Side-chain changes in a nanobody against a DUF1905 protein

A tryptophan on a surface loop marks the site that this nanobody addresses on a DUF1905 domain-containing protein from Actinomycetes. All complexes described here are computer models, and the binding outcomes drawn from them are predictions, not measurements.

Target sequence: MPTFTAEIHRFPGPGGWHYVPVPPETADHFAPGMTRVAARIGATHWATSLLPKGDGTRFLALKAAVRKSEGLHEGDVVTVELEPGHRGG

Starting nanobody: EVQLVESGGGLVQPGGSLRLSCAASGGTSSSFAVGWFRQAPGKEREFVAAIFAVINMTAYADSVKGRFTISADNSKNTAYLQMNSLKPEDTAVYYCAKQSVDSDMDWGQGTLVTVSS

Co-folded model of the target and the binder:
């Protein structure tokens, strides 16, 4: 399954998500737009979506529980494994 | 629990316009993406448009670029899809979906759009 590395960024403002950009080569394995995926960092799995950024690229949000489990912070470089998502979660 | 209600569908002539609304209740309003999808009879549900409301980022399927506009009103917890220059090919049930960081994708029940002479 596609695997990539990326730096963790954060959108500005209250409630701003932590996220990783997904390289186009990886994102192109999945249906365009807003698309369900299963993600893994280290030992942590979660269901989420590839989300469009509007510039032709997509990103993956890193929810607080995942960041806490893996000790992740803005600026860290992580390796992410993606699989096609099934409905539910 | 998040509940989504679509409205604004109906019958319209080719070249006409409609504005769909997706009102959300429950859940948080601070950090989410809203997507519009559509499903025509006999076809799979397809992506139409998305907005990440906090930073007003938008994206569109190629088939609707330049004709459809997604927007959000955070004070009303509502997203909109303005559909202009409608074609018979746009006939479908339109669904909104909301993705928050911490939950599964939530779906509305759909609103029918029919574009016909």
């Amino acid at each position: 399954m596609p695997t990539f590395t990326a730096e963790i960024h954060r959108f500005p403002g209250p409630g701003g998500w932590h996220y990783v950009p997904v390289p186009p080569e990886t994102a192109d394995h999945f249906a365009p737009g807003m698309t369900r995926v299963a993600a893994r960092i280290g030992a942590t799995h979660w269901a989420t979506s590839l989300l469009p950024k509007g510039d032709g690229t997509r990103f993956l949000a890193l929810k607080a529980a995942v960041r806490k489990s893996e000790g992740l912070h803005e600026g860290d470089v992580v390796t992410v494994e993606l699989e096609p998502g099934h409905r539910g979660g | 629990e998040v509940q989504l209600v679509e409205s604004g569908g109906g019958l319209v002539q080719p070249g006409g316009s409609l504005r769909l609304s997706c009102a959300a209740s429950g859940g948080t309003s601070s950090s989410f993406a809203v997507g519009w999808f559509r499903q025509a009879p006999g076809k799979e549900r397809e992506f139409v448009a998305a907005i990440f409301a906090v930073i007003n980022m938008t994206a569109y399927a190629d088939s609707v670029k330049g004709r459809f506009t997604i927007s959000a009103d955070n004070s009303k917890n509502t997203a909109y899809l303005q559909m202009n220059s409608l074609k018979p090919e746009d006939t479908a049930v339109y669904y909104c979906a909301k993705q928050s960081v911490d939950s599964d994708m939530d779906w509305g029940q759909g609103t029918l759009v029919t574009v016909s002479s």

Numbering runs sequentially along each chain and follows no antibody scheme. At the start, the target's loop tryptophan, Trp17, meets all three binding loops: Ser31 of CDR1 hydrogen-bonds to it, while Phe52 of CDR2 and Val101 of CDR3 rest against it. Target Met34 lies against the nanobody's framework and CDR3, and target Arg36 forms a salt bridge with nanobody Asp104. Each mutant is made from and compared with the running best, initially the starting design, and only improvements are carried forward. Every change is in the nanobody.

Ala33Glu/Phe52Leu is far less likely to bind, by the model. CDR1 Ala33 originally touches target Leu51, and Phe52 lies against target Trp17 and Phe59. The mutant cannot be placed reliably, but a charge beside leucine and the loss of an aromatic ring are both plausible costs.

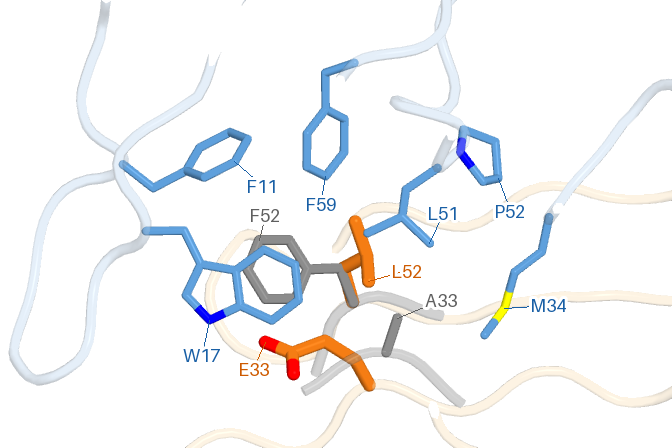
Phe52Leu and Ala33Glu are overlaid on the earlier pose near target Trp17, Leu51 and Phe59, with old side chains gray, new ones orange and target residues blue. In every panel, a dashed line is a polar contact in that particular model; the text goes by what most predictions agree on, which may be fewer bonds.

Ala33Trp/Gln99Glu leaves the predicted chance of binding about the same and is not kept. Position 33 switches from target Leu51 to Met34. In CDR3, Gln99 touches target Met34 and hydrogen-bonds to Ser49, whereas Glu99 forms a salt bridge with target Arg36. Nanobody Phe32 gains target Ala61, but Phe52 loses target Phe59 and Met105 loses target Met34, so gains and losses may cancel.

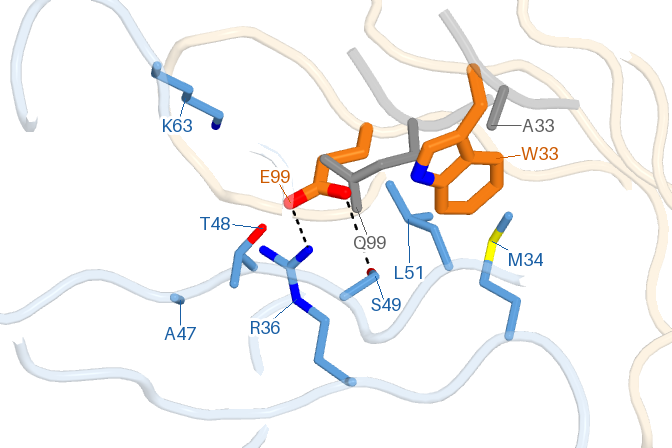
Gln99Glu and Ala33Trp appear with target Met34, Arg36, Ser49 and Leu51.

With Ile55Pro/Ser100Asp, the model finds binding about as likely as before, and the running best stands. Proline preserves the contact of CDR2 position 55 with target Phe11, while CDR3 position 100 only grazes target Trp17 as either serine or aspartate. The similar contacts fit the similar outcome.

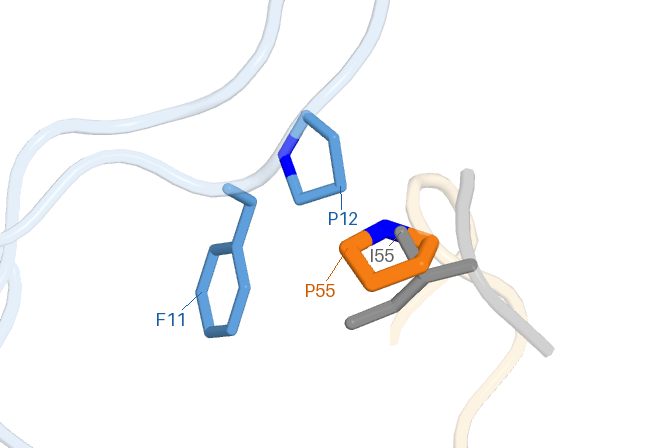
Ile55Pro is shown beside target Phe11 and Pro12.

Ser31Asn/Phe52Asp makes binding much less likely in the model. The original side chains both engage target Trp17, and no dependable arrangement emerges for their replacements. Aspartate probably suits the aromatic surroundings of position 52 poorly, although the change at 31 may contribute.

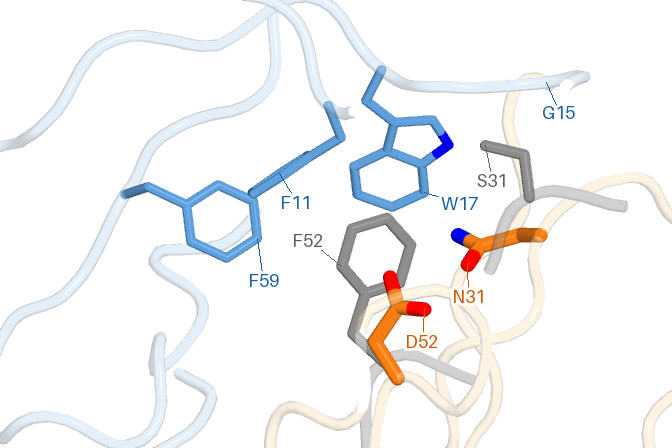
Phe52Asp and Ser31Asn are laid onto the earlier pose near target Trp17 and Phe59.

For Gly35Ile/Ser100Trp, the predicted likelihood of binding falls sharply. CDR1 Gly35 and CDR3 Ser100 only brush target Met34 and Trp17, respectively, and the mutant's placement is uncertain. A light contact need not mean spare room, and either larger side chain could crowd the interface.

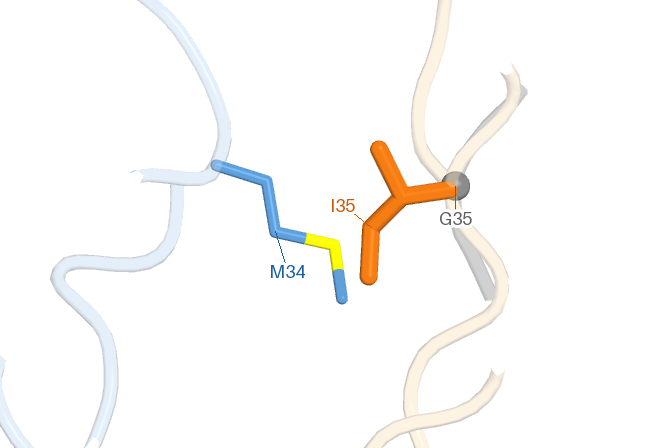
Gly35Ile is overlaid on the earlier pose beside target Met34.

The model rates Ser30Tyr/Ala33Lys/Ala97Val far less likely to bind. Beforehand, CDR1 Ser30 has no lasting contact, Ala33 meets target Leu51, and CDR3 Ala97 skims target Met34. The new contacts are unresolved. Lysine, like glutamate earlier, may be a poor match for the nonpolar surface facing position 33, but neither is tested alone.

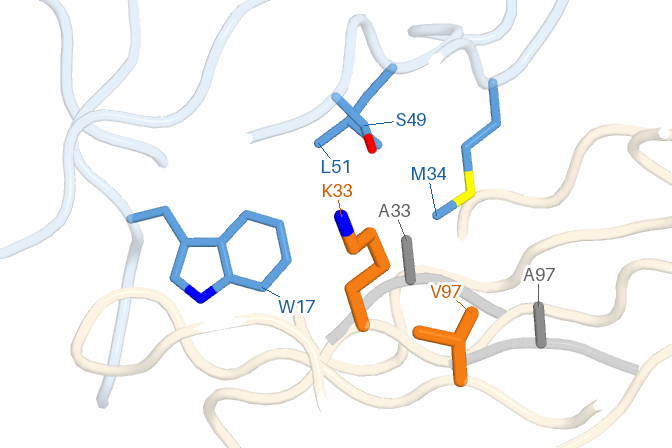
Ala33Lys and Ala97Val appear with target Trp17, Met34 and Leu51.

Ser30Ile/Phe52His is less likely to bind, according to the model. Ser30 has no stable contact to lose, which casts suspicion on position 52. Histidine keeps a ring but is smaller and more polar than phenylalanine, so it may cover target Trp17 and Phe59 less well. There is no trustworthy complex to confirm this.

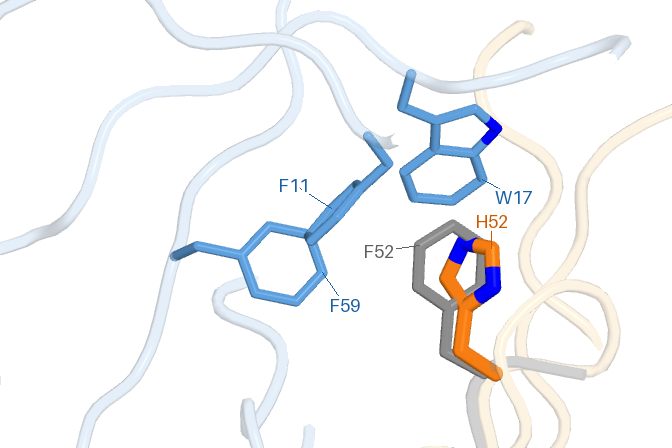
Phe52His is set on the earlier pose among target Phe11, Trp17 and Phe59.

After Gln99Arg/Ser103Gly, binding is predicted to be much less likely. Gln99 supplies the hydrogen bond to target Ser49, CDR3 Ser103 has no regular partner, and the mutant settles into no clear position. Arginine might be repelled by target Arg36, while glycine could loosen the loop.

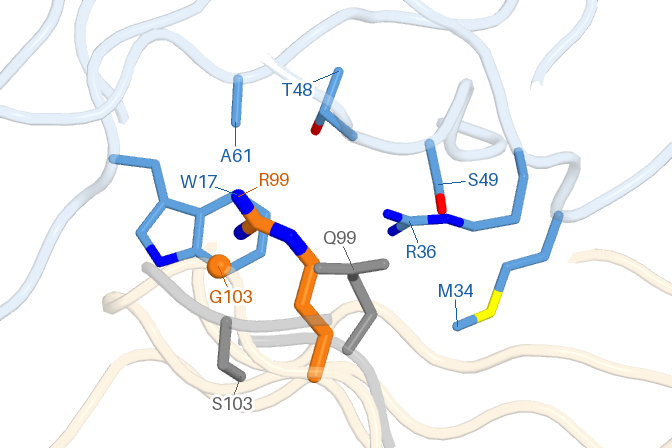
Gln99Arg and Ser103Gly are overlaid on the earlier pose near target Met34, Arg36 and Ser49.

Ser31Gly/Ala97Pro greatly lowers the modeled chance of binding. Glycine lacks the side chain of the serine that hydrogen-bonds to target Trp17, and proline may distort the base of CDR3 near target Met34. With the mutant's geometry in doubt, both explanations are tentative.

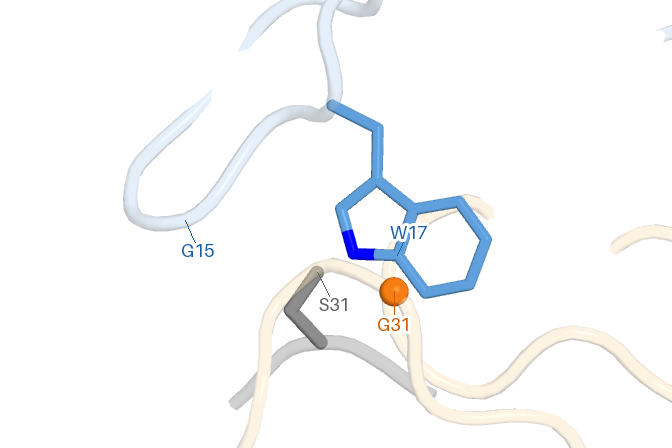
Ser31Gly is placed on the earlier pose beside target Gly15 and Trp17.

Gly35Trp/Asp104Thr/Met105Asp comes out of the model far less likely to bind. In CDR3, it removes the acid paired with target Arg36 and the methionine lying against target Met34 and Arg36. No convincing complex results. Tryptophan at 35, like isoleucine, may also intrude on the space that target Met34 needs.

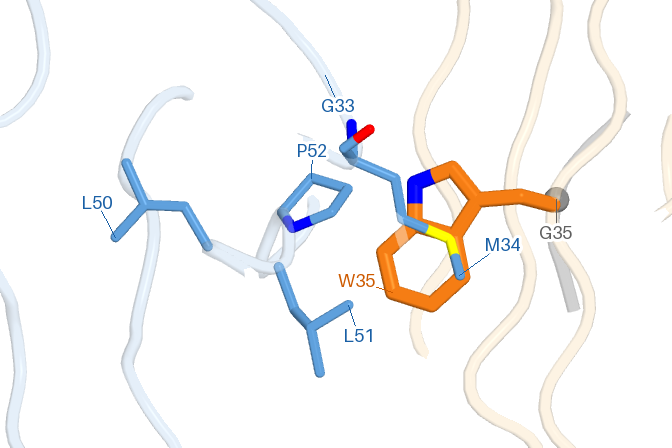
Gly35Trp is overlaid on the earlier pose near target Met34, Leu51 and Pro52.

With Phe52Asp/Val101Leu, the computed likelihood of binding drops steeply. Phe52 and Val101 share target Trp17, and Val101 also reaches target Lys63, but the new side chains cannot be located with confidence. Each mutant lacking Phe52 has fared worse whatever its companion change, which suggests that this ring matters.

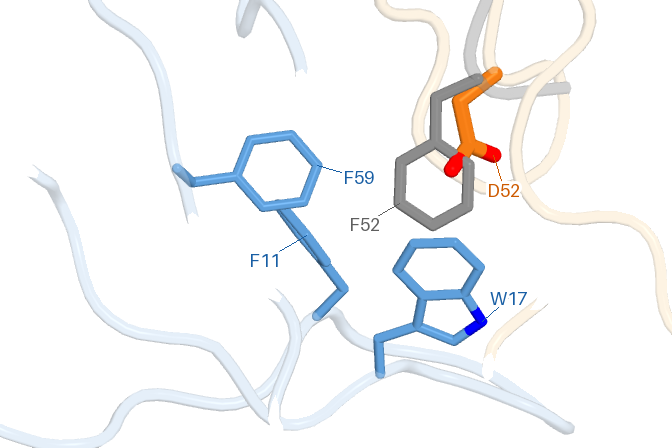
Phe52Asp is laid onto the earlier pose with target Phe11, Trp17 and Phe59.

Ala97Trp/Asp104His/Met105Trp is much less likely to bind, by the model. It gives up the salt bridge to target Arg36 and puts large rings at positions bordering target Met34. Crowding is a reasonable guess, though the model offers no firm docking to examine.

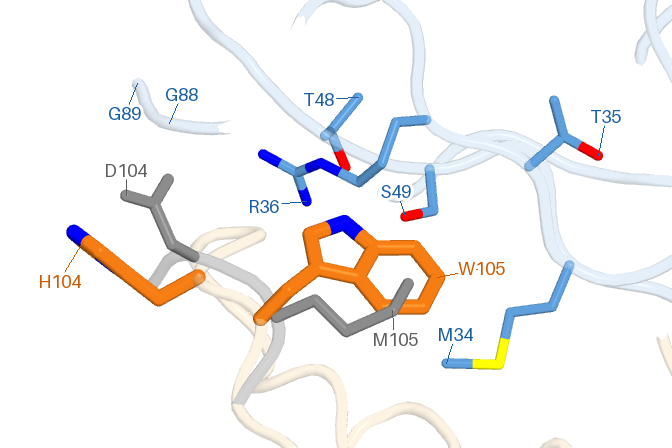
Met105Trp and Asp104His are set on the earlier pose near target Met34, Arg36 and Thr48.

Ala33Val/Gln99Leu is more likely to bind, by the model, and becomes the running best. Position 33 trades target Leu51 for Trp17 and Met34. Leu99 gives up the hydrogen bond to target Ser49 but keeps target Met34 and picks up Leu51. Together the changes appear to cover this nonpolar patch well enough to outweigh the lost polar bond.

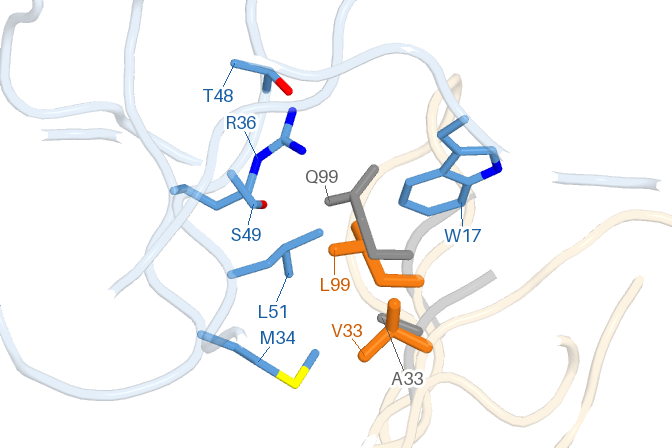
Gln99Leu and Ala33Val appear with target Trp17, Met34, Ser49 and Leu51.

Ser31Pro/Leu99Phe raises the predicted likelihood of binding, and both changes are carried forward. In the running best, Ser31 simply rests against target Trp17, and proline does the same, perhaps while stiffening CDR1. Phe99 leaves target Met34, retains Leu51 and adds Trp17, Thr48 and Ser49, while nanobody Val101 gains target Ala61. The broad ring may help by spanning the target's loop and strand, although its share cannot be separated from proline's.

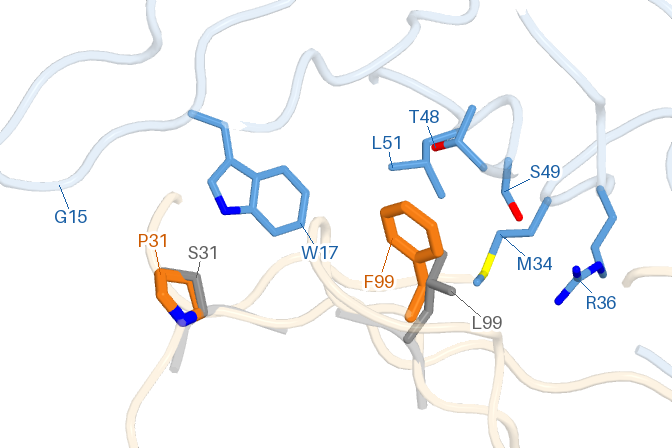
Leu99Phe and Ser31Pro are shown with target Trp17, Thr48, Ser49 and Leu51.

The model judges Phe32Gln/Val101Tyr/Asp104Tyr less likely to bind, so it is set aside. CDR1 position 32 stays at the fringe of target Trp17. Tyr101 keeps valine's partners, adds target Leu62, and hydrogen-bonds to target Arg67 and the backbone of His18 and Leu62. Tyr104 replaces the salt bridge with packing against target Arg36, Ala47 and Thr48. Elsewhere, the Met105 backbone gains a hydrogen bond to target Arg36, and Pro31 loses target Trp17. The losses may outweigh the gains, but the contacts alone do not explain the decline.

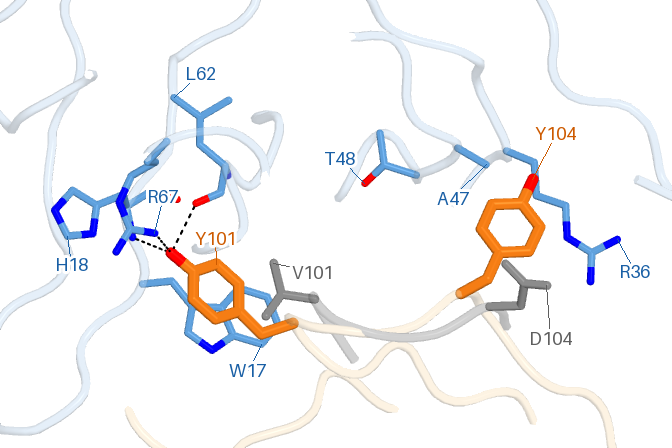
Val101Tyr and Asp104Tyr appear with target His18, Arg36, Leu62 and Arg67.

Phe32Ser/Val101Ala/Ser103Asp makes binding more likely in the model and becomes the running best. Ser32 remains marginal to target Trp17, while Ala101 keeps that tryptophan and releases target Ala61 and Lys63. Position 103, previously unengaged, now lies against target Thr48 and Lys63. Asp103 forms a salt bridge with that lysine and hydrogen-bonds to target Trp46, Thr48 and, through its own backbone, Arg36. Nanobody Asp104 loses its salt bridge to Arg36. The new polar network plausibly repays that loss, with the small alanine perhaps making room for it, but no mutant isolates these changes.

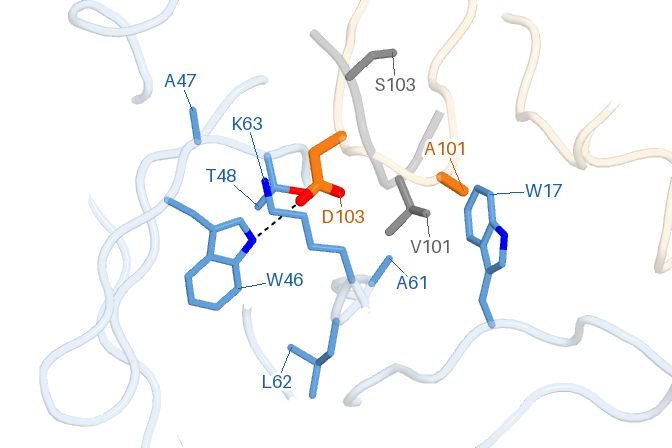
Ser103Asp and Val101Ala are shown with target Trp17, Trp46, Thr48 and Lys63.

The best design overall carries Ser31Pro/Phe32Ser/Ala33Val/Gln99Phe/Val101Ala/Ser103Asp. By the model, it is far more likely to bind than the start, although confidence in its interface is only moderate.

Final nanobody: EVQLVESGGGLVQPGGSLRLSCAASGGTSSPSVVGWFRQAPGKEREFVAAIFAVINMTAYADSVKGRFTISADNSKNTAYLQMNSLKPEDTAVYYCAKFSADDDMDWGQGTLVTVSS

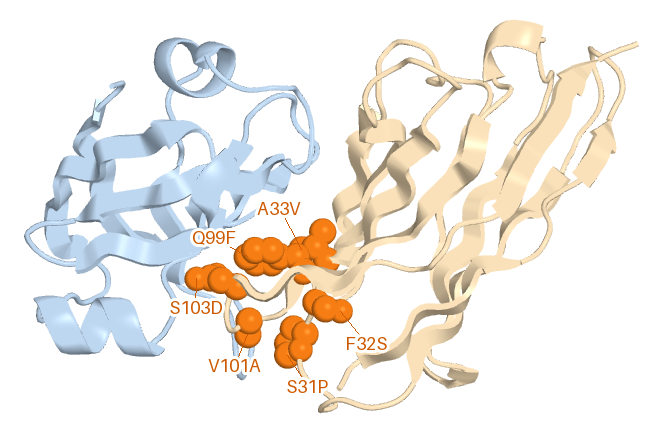
The final complex is shown with the target pale blue, the nanobody pale orange and the side chains that differ from the start as orange spheres.

The predictions favor a binder that covers target Trp17, Met34 and Leu51 with nonpolar side chains. Phenylalanines at nanobody positions 52 and 99 meet the tryptophan, supported by compact residues at 31, 33 and 101. Val33, Ala50, Met105 and framework Phe37 and Phe47 surround the target methionine, while CDR2 Ile55, Met57 and Ala59 extend the interface to target Phe11, Pro52 and Lys53. At the polar edge, the predictions favor an aspartate at 103 facing target Trp46, Thr48 and Lys63.

The changes to avoid, as far as combined mutants can show, are replacement of Phe52, charge at 33, arginine at 99, and larger residues at 35 and 97. Mutants that replace Asp104 also fare worse, even though the best design does without its salt bridge. Extra contacts alone do not ensure a better prediction, and this target appears to prefer a well-fitted nonpolar center with complementary charge at its rim.